A helical minibinder on the sheet of a DUF2796 protein

The starting design is an 81-residue minibinder whose two helices lie across the β-strands of a DUF2796 domain-containing protein from Thiopseudomonas alkaliphila. Every structure here is computed, and every verdict on binding comes from a prediction of the interface, not from a measurement.

Target: MFSLPRLGAVSFYSLVVFFSAYSSLTAAQPQSALAAHQHGVSQLNIVLEQEQLHLAWQTPAMDVLGFEYLAKTTAEQQQVQQLKQTLQQLENLVTLPAGAQCALQQVELQGAQLSAHTLHDHDHDHDHDHDHDHDHDHDHDHDHDHAEISWHAQLSCAVPKQLTQLSFAPLFAHFPSMQQVQVQLLTSTEQQAATLTAKQSQLQLTP

Starting design: QSRSRSLLRSLRRMRRFYRLAYRLLKRQMRRVRRALRDKGLSKARRRKLRRKLKFLKRFAKSFRRMFRSFERQVRRQMRSQ

This is the structural model for those sequences.
């Protein structure tokens, strides 16, 4: 008679570990760090509703381009064109589950460095404005110091139940100076904040 | 002029995206507020719901900030014409 499988002990330790990991999951604070512009850090908002998947990414130009002024040399202008091409292909940023059957509907890029315009935009200065929302955000900042690039993609996914994981490993491979992507995810049932890095570039979600 | 029309279309599409996000967040905040009206909640459940409501409010503010940043970028590009 040899029954010594210490099954209970293993289960007990598993429960404790699971509970501890669950407590860590409440680390939902990063939002206060969504201040404007930190090199090596970008922000990503993800919204999934029914079959529509929306990704909104905003990044310092330094981390995707290597400079924050308007391109002057031919080499810098070629870097801008290469960046536009990279950002137009979704697979350079994110890998989606093939079973979700997603089709890219739209990509939008915005940023002063993406325009071939050479010039001058400084002036005007300030920005507060018209919109009246109560908050004018003009803490001071303005555009002399940093520049940002906005990338927005909209997809239609015929089987959204298969959207259980998104991998941003391609983003970190294309942009090695990106250290963190701060994510906020919203679905009809789930809200999540996460910080992705090159070593932990996958986001789990419940569609 | 065609650049200005393209920029305005881009701004309108992004405004719709952020309005969608805001409607989803408002719906979820209403669900949490309704659940907080249940007198039979334990203290632990009530704290969890209050933390979720606070998170949803910060989440909405973060989305609005990103839209406003995008809107400023577009308006600057339109002014440089």
């Amino acid at each position: 008679m040899f029954s010594l499988p210490r099954l209970g002990a293993v289960s007990f330790y598993s429960l404790v570990v699971f509970f501890s990991a669950y407590s860590s999951l409440t680390a939902a604070q990063p939002q206060s760090a969504l201040a404007a512009h930190q090199h090596g850090v970008s922000q990503l908002n993800i919204v999934l509703e029914q079959e529509q998947l929306h990704l909104a990414w905003q990044t310092p130009a330094m981390d995707v381009l290597g400079f924050e002024y308007l391109a002057k040399t031919t080499a810098e202008q070629q870097q801008v064109q290469q960046l536009k091409q990279t950002l137009q292909q979704l697979e350079n940023l994110v890998t989606l589950p093939a079973g979700a059957q997603c089709a890219l509907q739209q990509v939008e890029l915005q940023g002063a460095q993406l325009s071939a315009h050479t010039l001058h935009d400084h002036d005007h200065d300030h920005d507060h404005d018209h919109d009246h929302d109560h908050d004018h955000d003009h803490d001071h900042d303005h555009d002399h110091d940093h520049a940002e690039i906005s990338w927005h993609a909209q997809l239609s996914c015929a089987v959204p139940k298969q959207l259980t994981q998104l991998s941003f490993a391609p983003l970190f491979a294309h942009f090695p100076s990106m250290q963190q992507v701060q994510v906020q995810l919203l679905t009809s049932t789930e809200q999540q904040a996460a910080t992705l890095t090159a070593k932990q570039s996958q986001l789990q979600l419940t569609p | 002029q065609s650049r200005s029309r393209s920029l305005l279309r881009s701004l309108r599409r992004m405004r719709r995206f952020y309005r969608l996000a805001y409607r989803l967040l408002k719906r979820q905040m209403r669900r949490v507020r309704r659940a907080l009206r249940d007198k039979g909640l334990s203290k632990a459940r009530r704290r969890k719901l209050r933390r979720k409501l606070k998170f949803l409010k910060r989440f909405a503010k973060s989305f609005r900030r990103m839209f406003r940043s995008f809107e400023r970028q577009v308006r600057r590009q339109m002014r440089s014409q």

The binder's first helix sets Phe17 against target Val47, His54 and Ala56, and Leu24 and Leu25 against target Leu186. Its second helix runs back from target Gln191, past Asn45 and Gln58, to Gln110. Each mutant is compared with the working design, the best binder up to that point.

With Phe55→Lys, the modelled interface improves. The second-helix ring lay along target Gln191, Gln192 and Ala193, whereas lysine touches only Gln191. The binder shifts, and its Phe17 and Tyr18 reach target Asn45. This polar edge may suit a flexible, charged side chain better than a ring. Lys55 is carried forward.

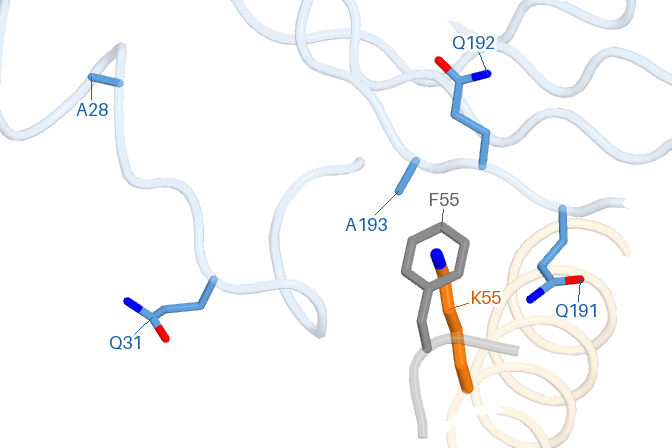
Phe55→Lys near target Gln191, Gln192 and Ala193, with the old side chain gray, the new one orange and target residues blue. The close-ups each come from a single predicted structure, whose polar contacts are dashed; only those that persist from model to model count as bonds in the text.

Ser10→Ile + Gln73→Asn makes predicted binding stronger. Ile10 rests against target Glu108 and Gln110, where serine formed hydrogen bonds, and the shorter Asn73 gives up a bond to the backbone of target Glu148. Covering surface may be worth more than exposed hydrogen bonds, though neither swap is tested alone. Both join the working design.

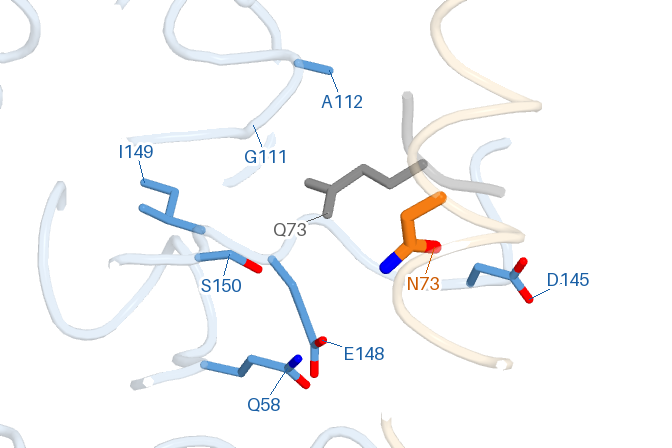
Gln73→Asn near target Gln58, Glu148 and Ser150.

Gln77→Glu leaves predicted affinity about the same. Glutamate keeps the hydrogen bond to target Gln110 and adds bonds to Ser115 and the Gly111 backbone. The cost of drawing a charge out of water may offset them. The working design retains Gln77.

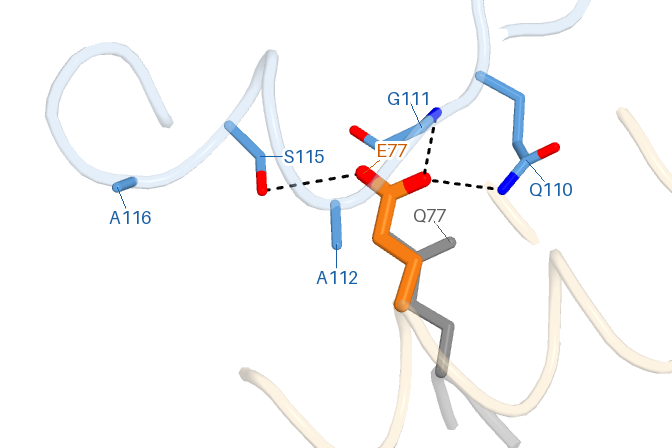
Gln77→Glu beside target Gln110, Gly111, Ala112 and Ser115.

The mutant Phe17→Gln + Ala21→Arg + Phe63→Val is far less likely to bind, by the model, which cannot place it reliably. Phe17 covered target Asn45, Val47, His54 and Ala56, Phe63 met Asn45 and Gln184, and Ala21 sat just above Val47 and Leu186. Removing two rings and crowding a charge into this partly hydrophobic patch could each do harm. All three swaps are discarded.

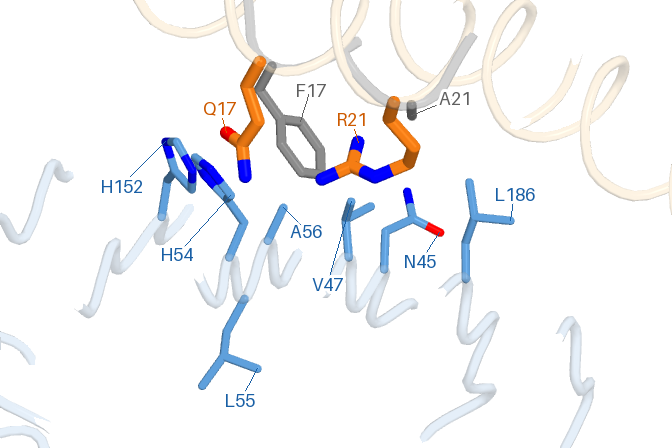
Phe17→Gln + Ala21→Arg, laid onto the earlier pose, near target Val47, His54, Ala56 and Leu186.

After Arg13→Lys, the modelled interface is essentially as good as before. Lysine preserves the salt bridge to target Glu108 and adds a hydrogen bond to Gln106, suggesting that either positive side chain serves. Arg13 stays.

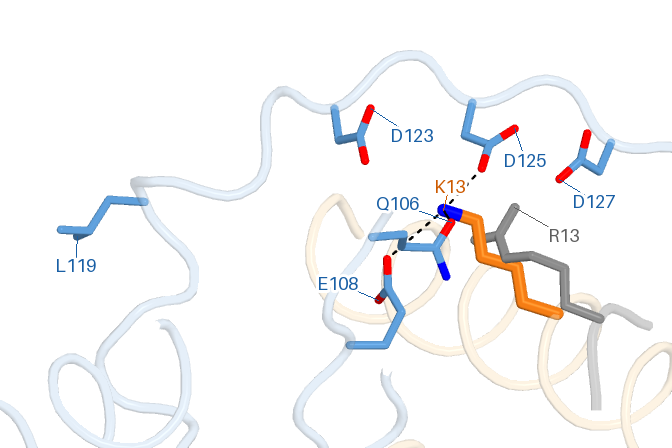
Arg13→Lys beside target Gln106 and Glu108.

Under Lys52→Tyr + Arg65→Asn, predicted affinity decreases sharply, and no dependable pose emerges. Lys52 only grazed target Thr189 and Gln191, and Arg65 only brushed Leu34 and Ala35, so the contacts do not explain the loss. Both swaps remove positive charge, which might matter against a target with many acidic residues. Neither is kept.

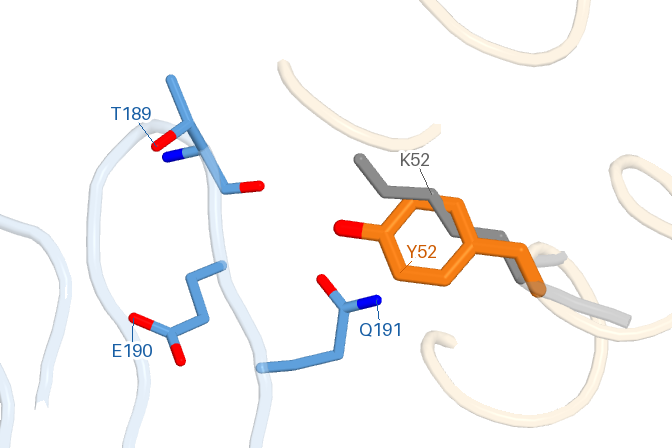
Lys52→Tyr, laid onto the earlier pose, near target Thr189, Glu190 and Gln191.

With Leu20→Glu + Phe70→Glu, the modelled interface deteriorates. Leu20 lay against target Val47 and Glu49; its replacement makes little contact and may be repelled by Glu49. Glu70 hydrogen-bonds to target Ser150 and His152 but abandons the ring's contact with Gln110. The binder shifts, and its Phe17 leaves target Asn45 and Val47. The new bonds apparently cannot repay the lost packing, and the pair is dropped.

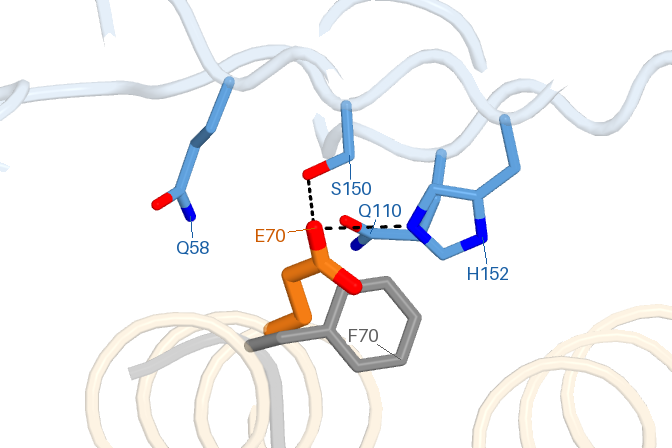
Phe70→Glu near target Gln110, Ser150 and His152.

Met66→Phe + Gln77→Glu increases predicted affinity. Like methionine, Phe66 lies against target Gln43 and Asn45, and its backbone now hydrogen-bonds to Gln58. Glu77 again bonds to target Gln110, Gly111 and Ser115. Since Glu77 alone was neutral, the gain probably depends on Phe66, by itself or in partnership, perhaps because a rigid ring seats well on the sheet. Both are adopted.

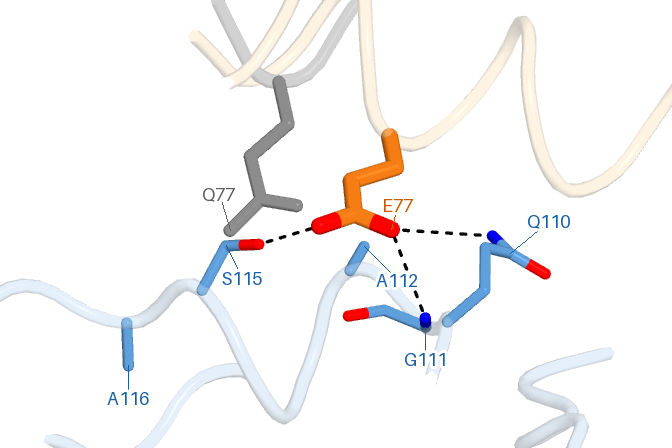
Gln77→Glu beside target Gln110, Gly111, Ala112 and Ser115.

The mutant Leu56→Ile + Phe59→Ala + Ser69→Asn is more likely to bind, by the model. Ile56 eases away from target Gln191, while Ala59 keeps only that residue from a footprint that included Gln184, Gln192 and Ala193. Asn69 hydrogen-bonds to target Gln58 and Glu148, where serine scarcely reached Gln58. Less bulk at one end and a longer polar reach at the other may let the helix settle, but their shares are unknown. All three enter the working design.

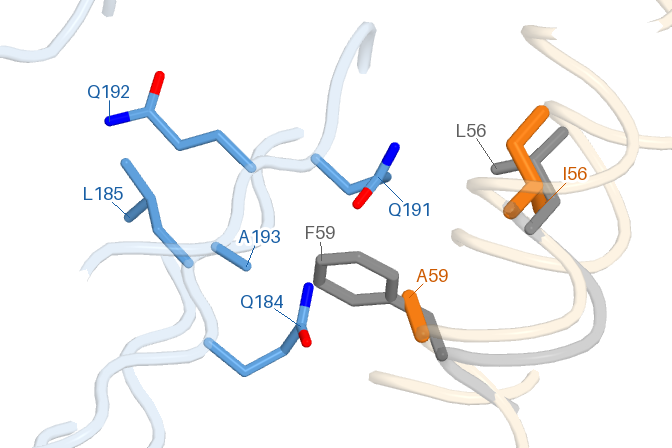
Phe59→Ala + Leu56→Ile near target Gln184, Gln191, Gln192 and Ala193.

Predicted binding holds roughly steady with Leu24→Ala + Lys55→Arg. Alanine still meets target Leu186 but loses Glu49, which binder Leu20 picks up as the pose moves. Arginine, like lysine, only skims target Gln191. Neither position seems to demand one exact side chain, and the working design is unchanged.

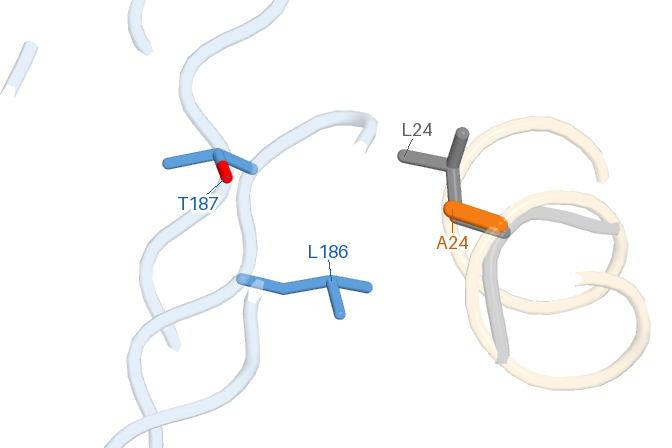
Leu24→Ala near target Leu186 and Thr187, with the old binder laid onto the new pose.

For Glu77→Phe, predicted binding is weaker. The ring still touches target Ala112 and Ser115 but cannot make glutamate's hydrogen bonds to Gln110, Ser115 and the Gly111 backbone. Binder Arg3 also loses its bond to the backbone of target Leu109. As glutamine and glutamate performed alike, this site seems to need hydrogen bonding more than charge. Glu77 remains.

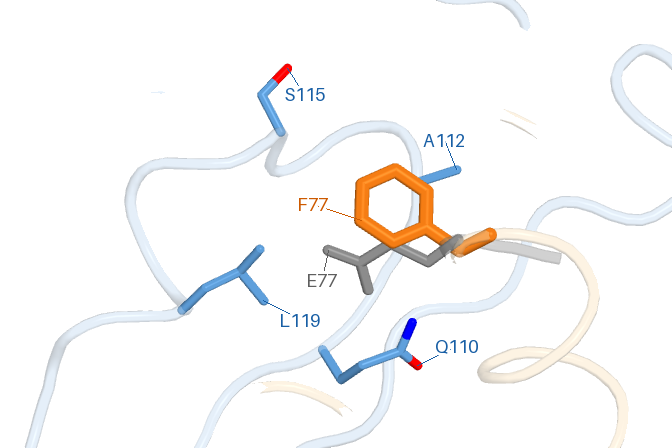
Glu77→Phe near target Gln110, Ala112 and Ser115, with the old binder laid onto the new pose.

Arg13→Lys + Leu24→Ile + Ser62→Asn makes little difference to predicted affinity. Lys13 keeps the salt bridge to target Glu108, Ile24 adds Ser188 to leucine's contacts with Glu49 and Leu186, and Asn62 reaches Gln184 more fully than serine. These modest changes largely preserve the existing chemistry, and none is retained.

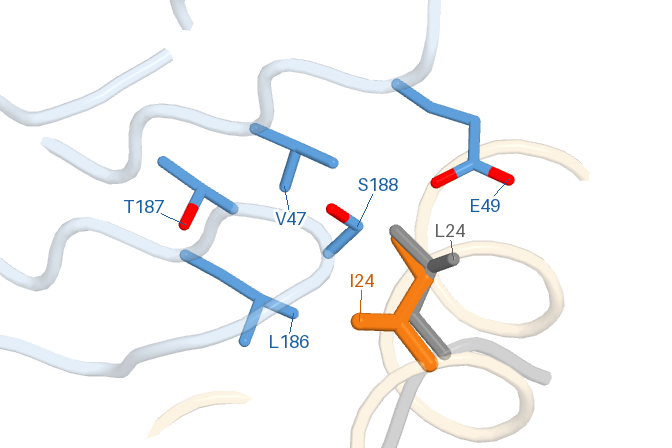
Leu24→Ile near target Glu49, Leu186 and Ser188.

With Ser62→Leu, the modelled interface neither improves nor deteriorates appreciably. Leucine leans on target Gln184, which serine hardly met, but that extra contact seems worth little. Ser62 stays.

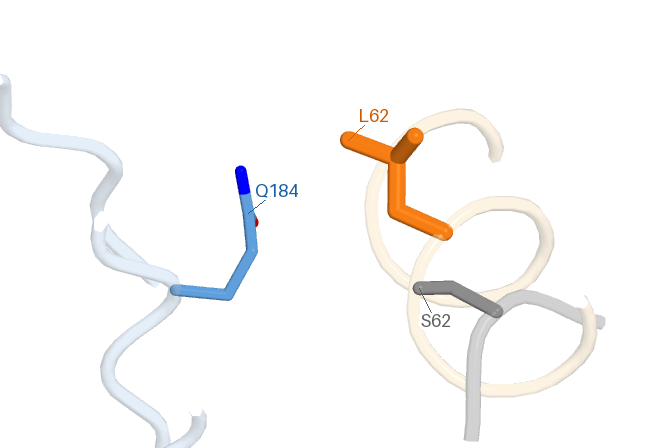
Ser62→Leu beside target Gln184.

The Ala21→Ser mutant is about as likely to bind, by the model, as the working design. Both small side chains make only glancing contact with target Val47 and Leu186, so there appears to be room for a hydroxyl. Alanine is kept.

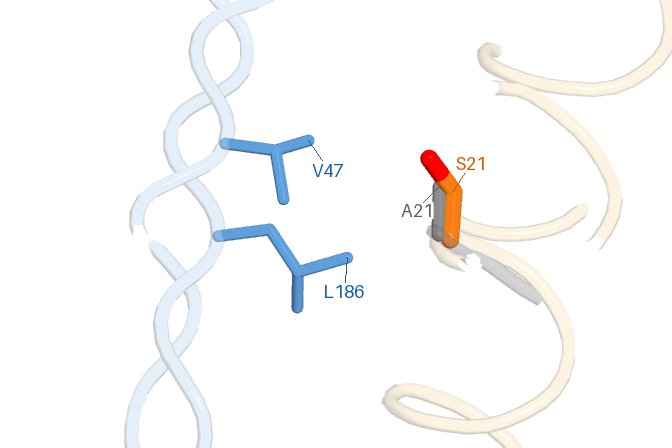
Ala21→Ser near target Val47 and Leu186, with the old binder laid onto the new pose.

Predicted affinity scarcely moves with Lys48→Glu. Neither side chain has a lasting contact with the target, which probably explains why reversing this charge is tolerated. The swap is set aside.

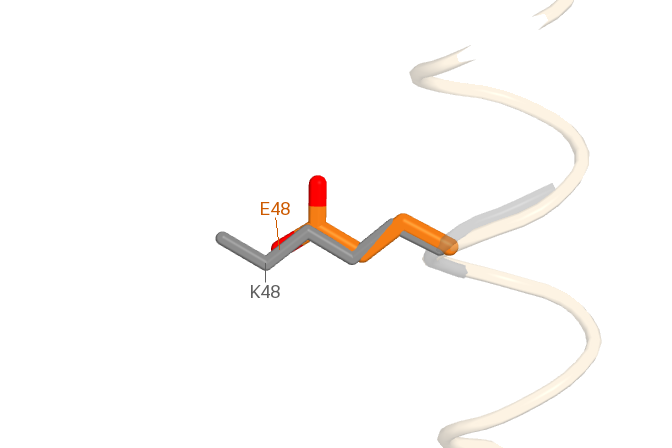
Lys48→Glu, with the old binder laid onto the new pose and no target residue close enough to draw.

With Arg3→Val + Leu24→Ile + Glu77→Pro, predicted affinity decreases. Val3 loses arginine's hold on the target's Leu109 backbone and Ser115. Pro77 forfeits the hydrogen bonds to target Gln110, Gly111 and Ser115, and may distort its helix. Ile24 makes the same contacts as in the earlier neutral mutant, so suspicion falls on the other two swaps. The mutant is not taken forward.

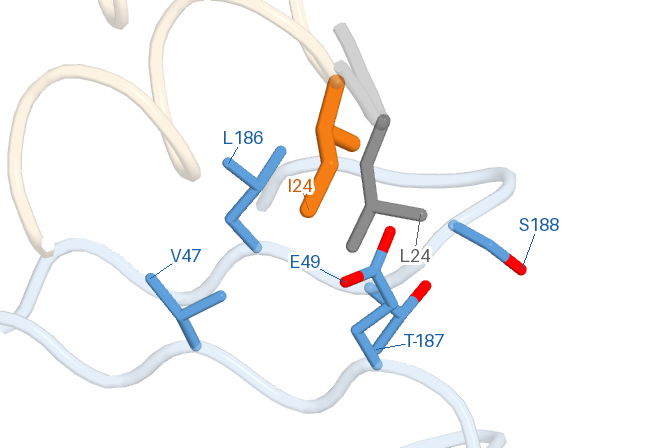
Leu24→Ile near target Glu49, Leu186 and Ser188.

The best design overall carries Ser10→Ile + Phe55→Lys + Leu56→Ile + Phe59→Ala + Met66→Phe + Ser69→Asn + Gln73→Asn + Gln77→Glu. Its interface is modelled with confidence, and its predicted binding is far stronger than that of the starting design.

Final design: QSRSRSLLRILRRMRRFYRLAYRLLKRQMRRVRRALRDKGLSKARRRKLRRKLKKIKRAAKSFRRFFRNFERNVRREMRSQ

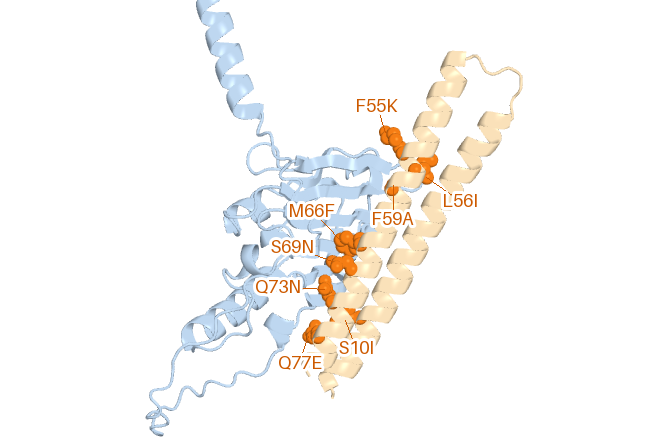
The whole final complex, with the target pale blue, the binder pale orange and side chains that differ from the start as orange spheres.

On this target, the predictions favor a hydrophobic centre with polar margins. Binder Phe17, Leu20, Phe63 and Phe66 cover the sheet around target Asn45, Val47 and Ala56, while Phe70 covers Gln110 and Ser150. Evidence for these comes from grouped swaps, so it supports the set more firmly than any member. Around them, the predictions favor a positive side chain at binder position 13 for target Glu108, and hydrogen-bonding ones at 69, for Gln58 and Glu148, and at 77, for Gln110 and its neighbours. Near target Gln191, they favor lysine or arginine at binder position 55 and accept a small residue at 59.

Binder positions 24, 48 and 62 tolerate the variety tried, as does 21 while it stays small. The predictions argue against trading central hydrophobic residues for polar or acidic ones, removing hydrogen bonding at 77, and replacing Lys52 and Arg65 together.